Side-chain changes in a minibinder designed against a Nitrospira DUF5069 protein

The target is a DUF5069 domain-containing protein from unclassified Nitrospira.

Target sequence: MLPFCPDNKVMTKRMTTESSQDWRSQLRDIYEQAVHRFEQGRRGLEPVVGHEALAFLDSIGTSAQELYDFVEDWVEDGEPDFESVAAMTDVRRAYFLTVQEGKPSNTVIPSATLPSGYAEMGGYRWLPRIIAKARAKLRGELAPDIMFGCGADRPFLRSVNMEPAEFLKTVWDAGTDDRAILDAVQQKAVPVSADQGVRHD

Starting minibinder sequence: GELTFEELLRLAADPGNNEAILDYLRRQTAEERYEIKRPTRHAMQILGSDPVIHAALTNLGRLVDEADAEERARQAAQ

All structures and changes in binding described here are predictions from a computational model, and none has been measured.

The first round makes the mutation E35K in the binder's third helix, where the glutamate has no persistent contact with the target. The variant's predicted affinity increases greatly, and it becomes the best design so far. The lysine finds no lasting partner either, although binder R38 now also rests against target E72. Direct contacts do little to explain the gain, but exchanging a negative charge for a positive one may suit the acidic target surface around E72, D73 and D77.

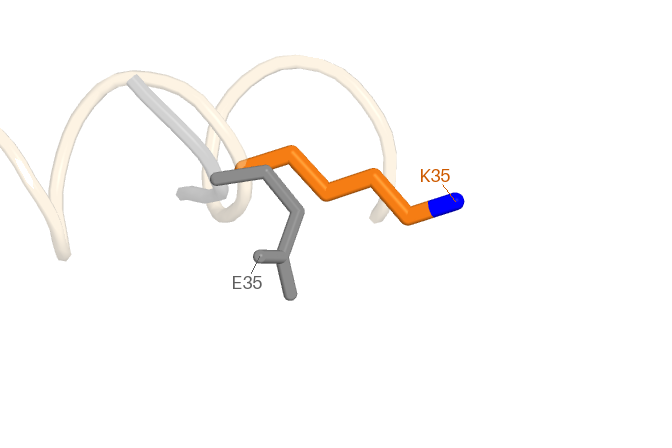
The E35K site, with no target residue near enough to draw; close-ups show the old side chain in gray, the new in orange and target residues in blue. Each close-up shows one of several predicted models, with close polar atoms joined by dashes; the text goes by what most predictions agree on, which may be fewer bonds.

The second round tests Q45W, also in the third helix. The glutamine hydrogen-bonds to the backbone of target D145 and M147 and lies against I146 and C150, while its own backbone bonds to target R129. The variant should bind less tightly than the best design so far, and is set aside. Tryptophan keeps most of these contacts and reaches target D69 and D73, and binder I46 meets target A152, but the bond to M147 disappears. The extra surface probably cannot replace an amide that matches the backbone of this target loop.

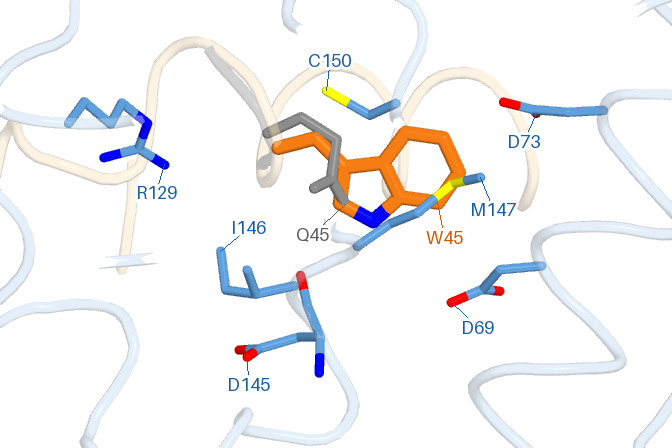
Q45W with target D69, D73, R129, D145, I146, M147 and C150.

Next comes R38Y, at a third-helix arginine that forms salt bridges with target E72, D73 and D77 and leans on E72 and E76. The model predicts much looser binding, so the arginine stays. Tyrosine still touches E72 and E76 and hydrogen-bonds to D73 and D77, but the salt bridges are gone. A neutral hydroxyl appears to be a poor substitute for a positive charge among these carboxylates.

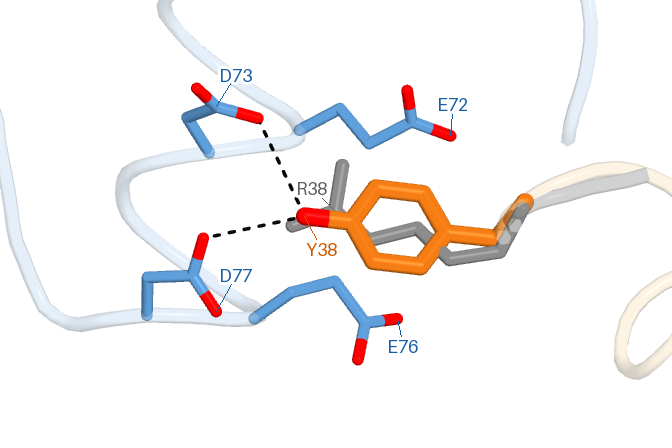
R38Y with target E72, D73, E76 and D77.

In the fourth round, R41Q replaces the arginine one helical turn further along, which forms a salt bridge with target D69 and a hydrogen bond to the backbone of P144. Predicted affinity falls sharply, and the mutation is dropped. Glutamine only grazes target E72; elsewhere, binder Y34 loses a hydrogen bond to target E76, and binder H54 loses its packing against target S111. Shorter and uncharged, glutamine presumably cannot span D69 and the loop at P144.

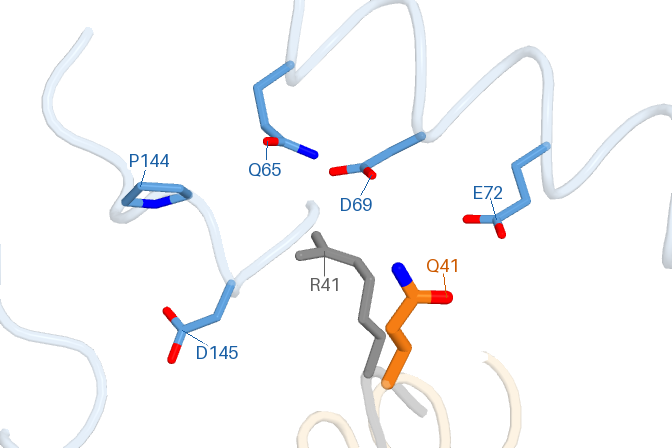
R41Q with target Q65, D69, E72, P144 and D145.

The fifth round introduces Y34F. This third-helix tyrosine lies against target R43, E72 and E76 and hydrogen-bonds to the two glutamates. The variant should bind more tightly than the best design so far, and it takes that place, with E35K retained. Phenylalanine gives up the hydrogen bonds but keeps the packing and extends it to target F38, while binder E31 gains a salt bridge with target R43. The ring seems to be the useful part, perhaps because bonds to exposed carboxylates gain little over bonds to water.

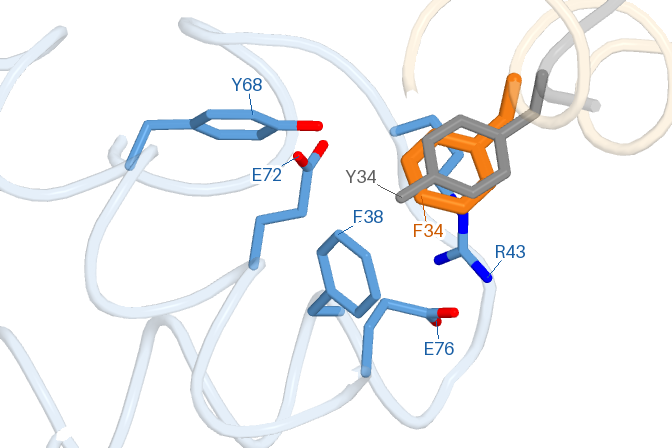
Y34F with target F38, R43, Y68, E72 and E76.

The sixth round makes I46W in the third helix, where isoleucine only brushes target G117, W126 and A152. Predicted affinity is essentially maintained, and the design keeps its isoleucine. Tryptophan settles against A152 alone, which suggests a peripheral site with room for a large side chain but little to gain from one.

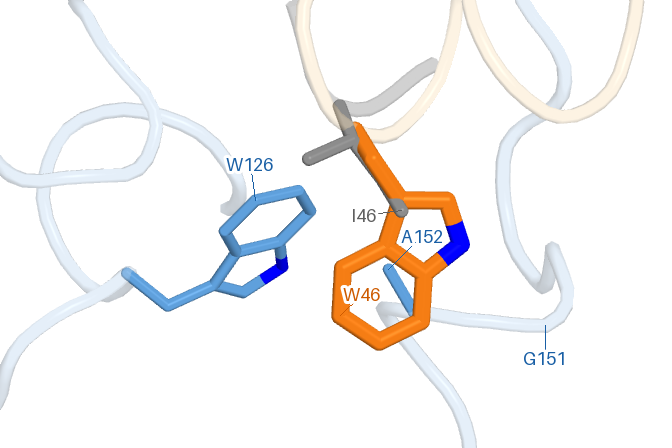
I46W with target W126, G151 and A152.

Position 45 is revisited with Q45K, replacing the glutamine that bonds to the backbone of target D145 and M147 and contacts I146, C150 and R129. The variant should bind far less tightly than the best design so far, and is discarded. The model cannot place it reliably on the target, so its contacts are unknown. Lysine, like tryptophan, lacks the amide that can both donate and accept hydrogen bonds, and its charge may also be unwelcome near target R129 and K133.

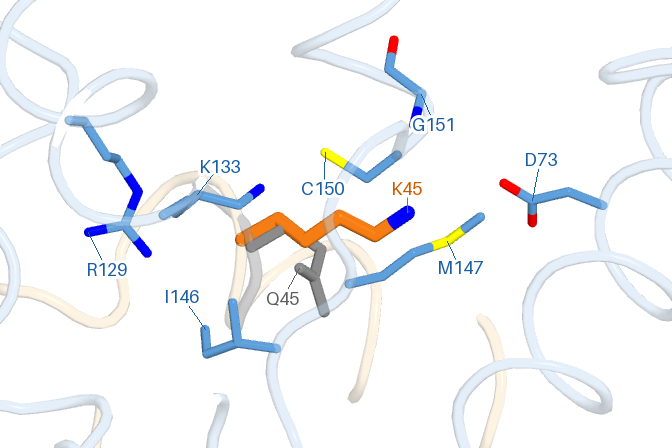
Q45K, laid onto the earlier design's pose, with target D73, R129, K133, I146, M147, C150 and G151.

The eighth round tests L47M, at a third-helix leucine that rests on target Y118. Computed binding is much like that of the best design so far, which remains unchanged. Methionine holds no consistent contact with the target, so the leucine's contact with Y118 probably contributes little.

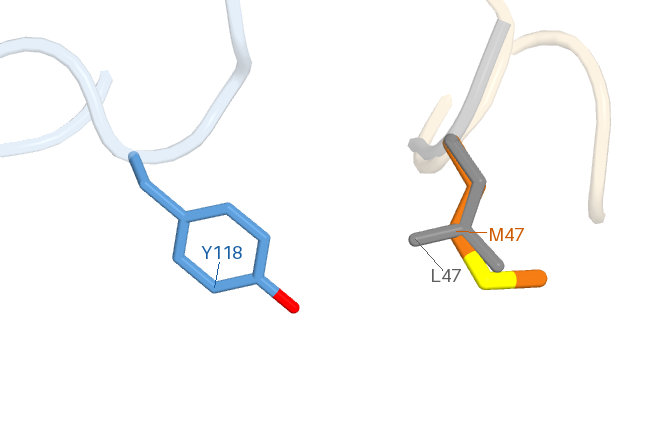
L47M with target Y118.

In the ninth round, R38K alters the arginine that pairs with target E72, D73 and D77 and lies along E76. Predicted affinity decreases greatly, and the mutation is not kept. Lysine preserves the salt bridges to D73 and D77 and the contact with E76, but no longer engages E72. Together with the tyrosine result, this suggests that the site needs both the charge and the broad guanidinium group of arginine, which can serve several carboxylates at once.

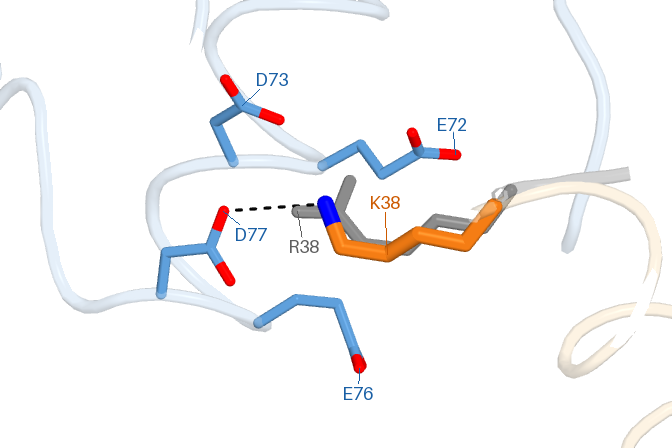
R38K with target E72, D73, E76 and D77.

The tenth round makes R41A, removing the side chain that links target D69 to the backbone of P144. The variant should bind much more weakly than the best design so far, and is rejected. No dependable bound arrangement emerges. As with glutamine, the likely cause is the loss of a long, positively charged side chain able to reach both partners.

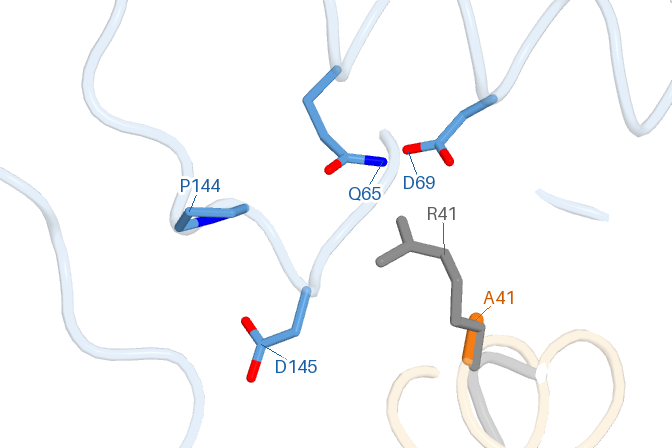
R41A, laid onto the earlier design's pose, with target Q65, D69, P144 and D145.

The eleventh round moves to the binder's fourth helix with H54W. The histidine hydrogen-bonds to target S111 and sits against S111 and A112. The prediction is for far looser binding, and the mutation goes no further. The variant's position on the target is uncertain, but the bulky indole may be unable to fit beside these residues while keeping the bond to the serine.

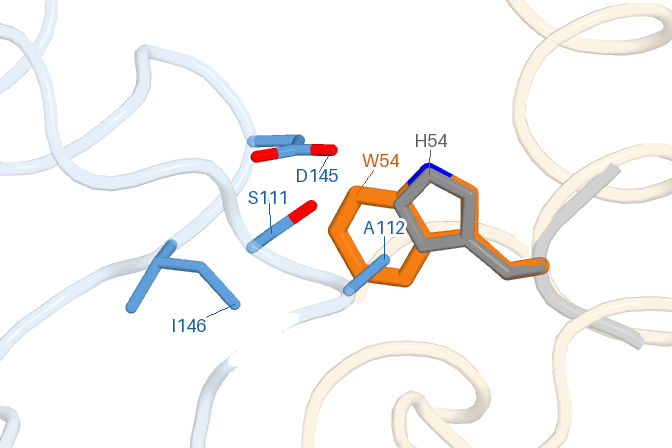
H54W, laid onto the earlier design's pose, with target S111, A112, D145 and I146.

The twelfth round tests M44A in the third helix, where methionine lies against target D145 and its backbone hydrogen-bonds to target R129. Predicted affinity drops steeply, so methionine is retained. The model finds no trustworthy placement for this variant. Since alanine could still offer the same backbone bond, the loss probably lies in the side chain, which may fill space beside D145 and steady the helix against the target.

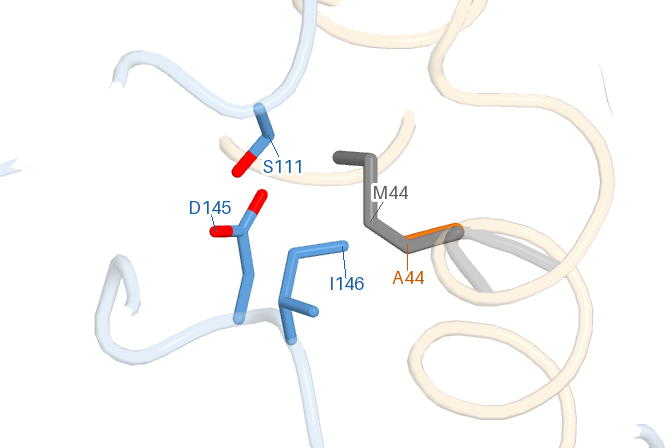
M44A with target S111, D145 and I146.

Next, R38E reverses the charge of the arginine that is salt-bridged to target E72, D73 and D77 and touches E76. The variant should bind far less tightly than the best design so far, and is not carried forward. Its bound position cannot be assigned with confidence. Glutamate would forfeit the salt bridges and face a cluster of like charges, so repulsion plausibly adds to the penalty already seen for losing arginine.

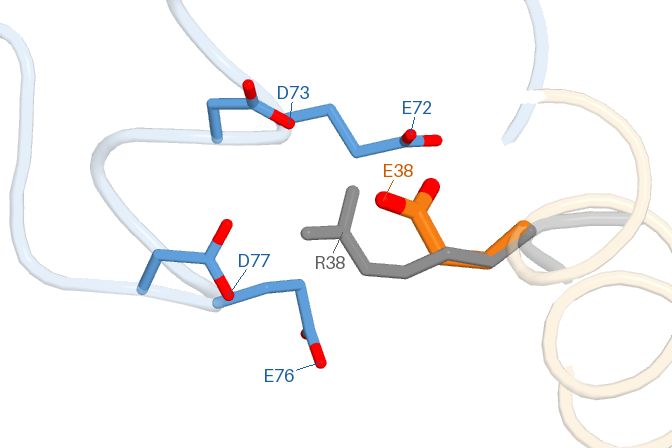
R38E, laid onto the earlier design's pose, with target E72, D73, E76 and D77.

The fourteenth round makes H54N, at the histidine that bonds to target S111 and presses against S111 and A112. Binding is predicted to be tighter, and H54N joins E35K and Y34F in the best design so far. Asparagine keeps the hydrogen bond to S111 and the contact with A112, while no longer packing against the serine. No new contact accounts for the gain, but set beside the tryptophan result, it suggests that a compact polar group fits here more easily than a ring.

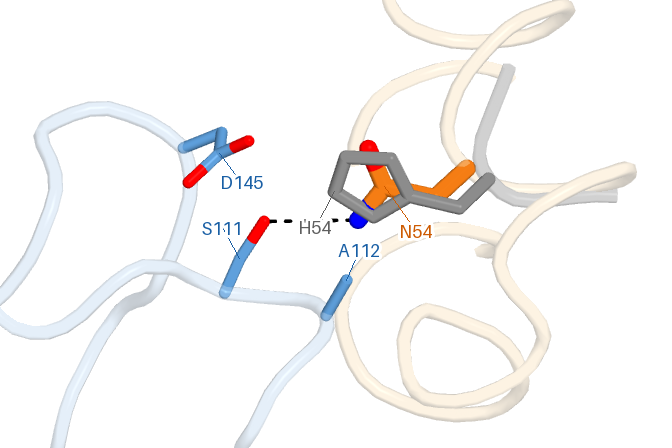
H54N with target S111, A112 and D145.

In the fifteenth round, F34Y restores the hydroxyl to the ring that lies against target F38, R43, E72 and E76. Predicted affinity is roughly maintained, and phenylalanine stays. Tyrosine keeps that packing and regains its hydrogen bonds to E72 and E76, but binder E31 loses its salt bridge to target R43, and binder R72 loses a contact with target P47. These changes may offset one another. The earlier advantage of phenylalanine does not recur now that the binder carries H54N, so the safer inference is that either ring serves and the hydroxyl is dispensable.

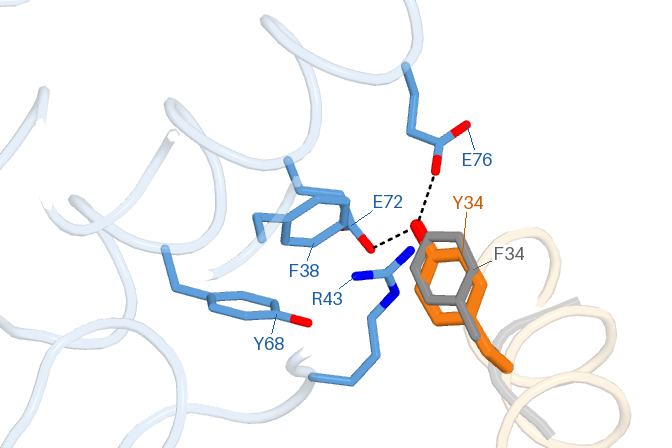
F34Y with target F38, R43, Y68, E72 and E76.

The sixteenth round tests V52E, at a fourth-helix valine with no lasting target contact. The variant should bind about as well as the best design so far, and is not adopted. Glutamate likewise makes no stable contact, so the position probably lies outside the interface and tolerates a charge.

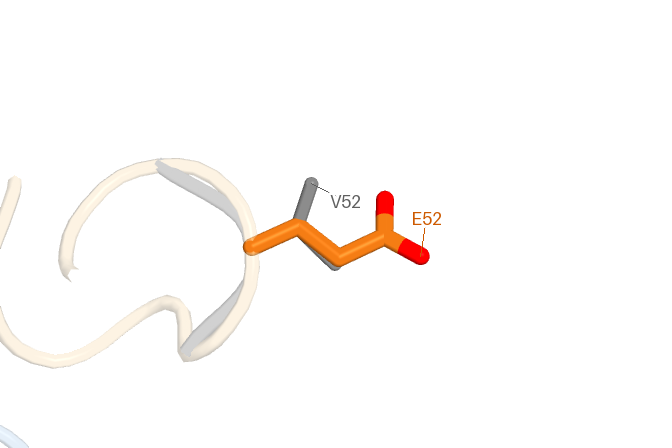
The V52E site, with no target residue near enough to draw.

The best design overall carries Y34F, E35K and H54N. It is predicted to bind far more tightly than the starting design, and its interface is modelled with confidence.

Final minibinder sequence: GELTFEELLRLAADPGNNEAILDYLRRQTAEERFKIKRPTRHAMQILGSDPVINAALTNLGRLVDEADAEERARQAAQ

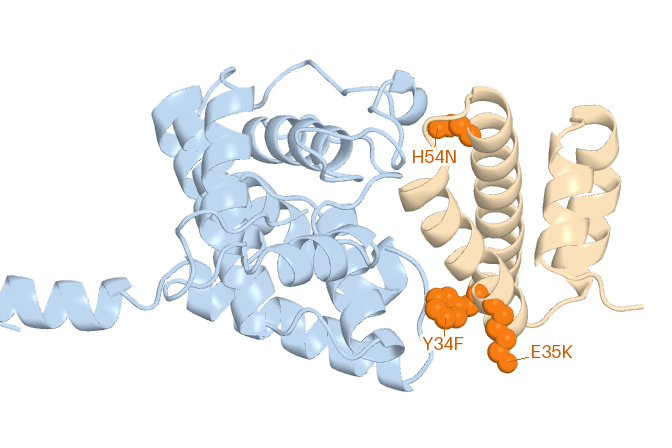
The final complex, with the target in pale blue, the binder in pale orange and side chains that differ from the start as orange spheres.

Against this target, the predictions favor an interface carried mainly by binder positions 38, 41, 44 and 45 of the third helix. Arginine is preferred at 38, facing target E72, D73 and D77, and at 41, linking target D69 to the backbone of P144. Methionine suits position 44, beside target D145, and glutamine suits 45, where it bonds to the backbone of target D145 and M147. Around this core, the predictions favor an aromatic ring at binder position 34 against target F38 and R43, lysine over glutamate at 35, and a small polar side chain such as asparagine at 54, bonded to target S111. Binder positions 46, 47 and 52 are indifferent to the substitutions tried.

The changes predicted to weaken binding, and so to be avoided, are replacing either arginine (even with lysine at 38), trimming position 44 to alanine, placing tryptophan or lysine at 45, and placing tryptophan at 54. Added bulk brings no predicted gain at any site where tryptophan is tried, and the model instead favors side chains whose charge, reach and hydrogen bonding match the target groups they face.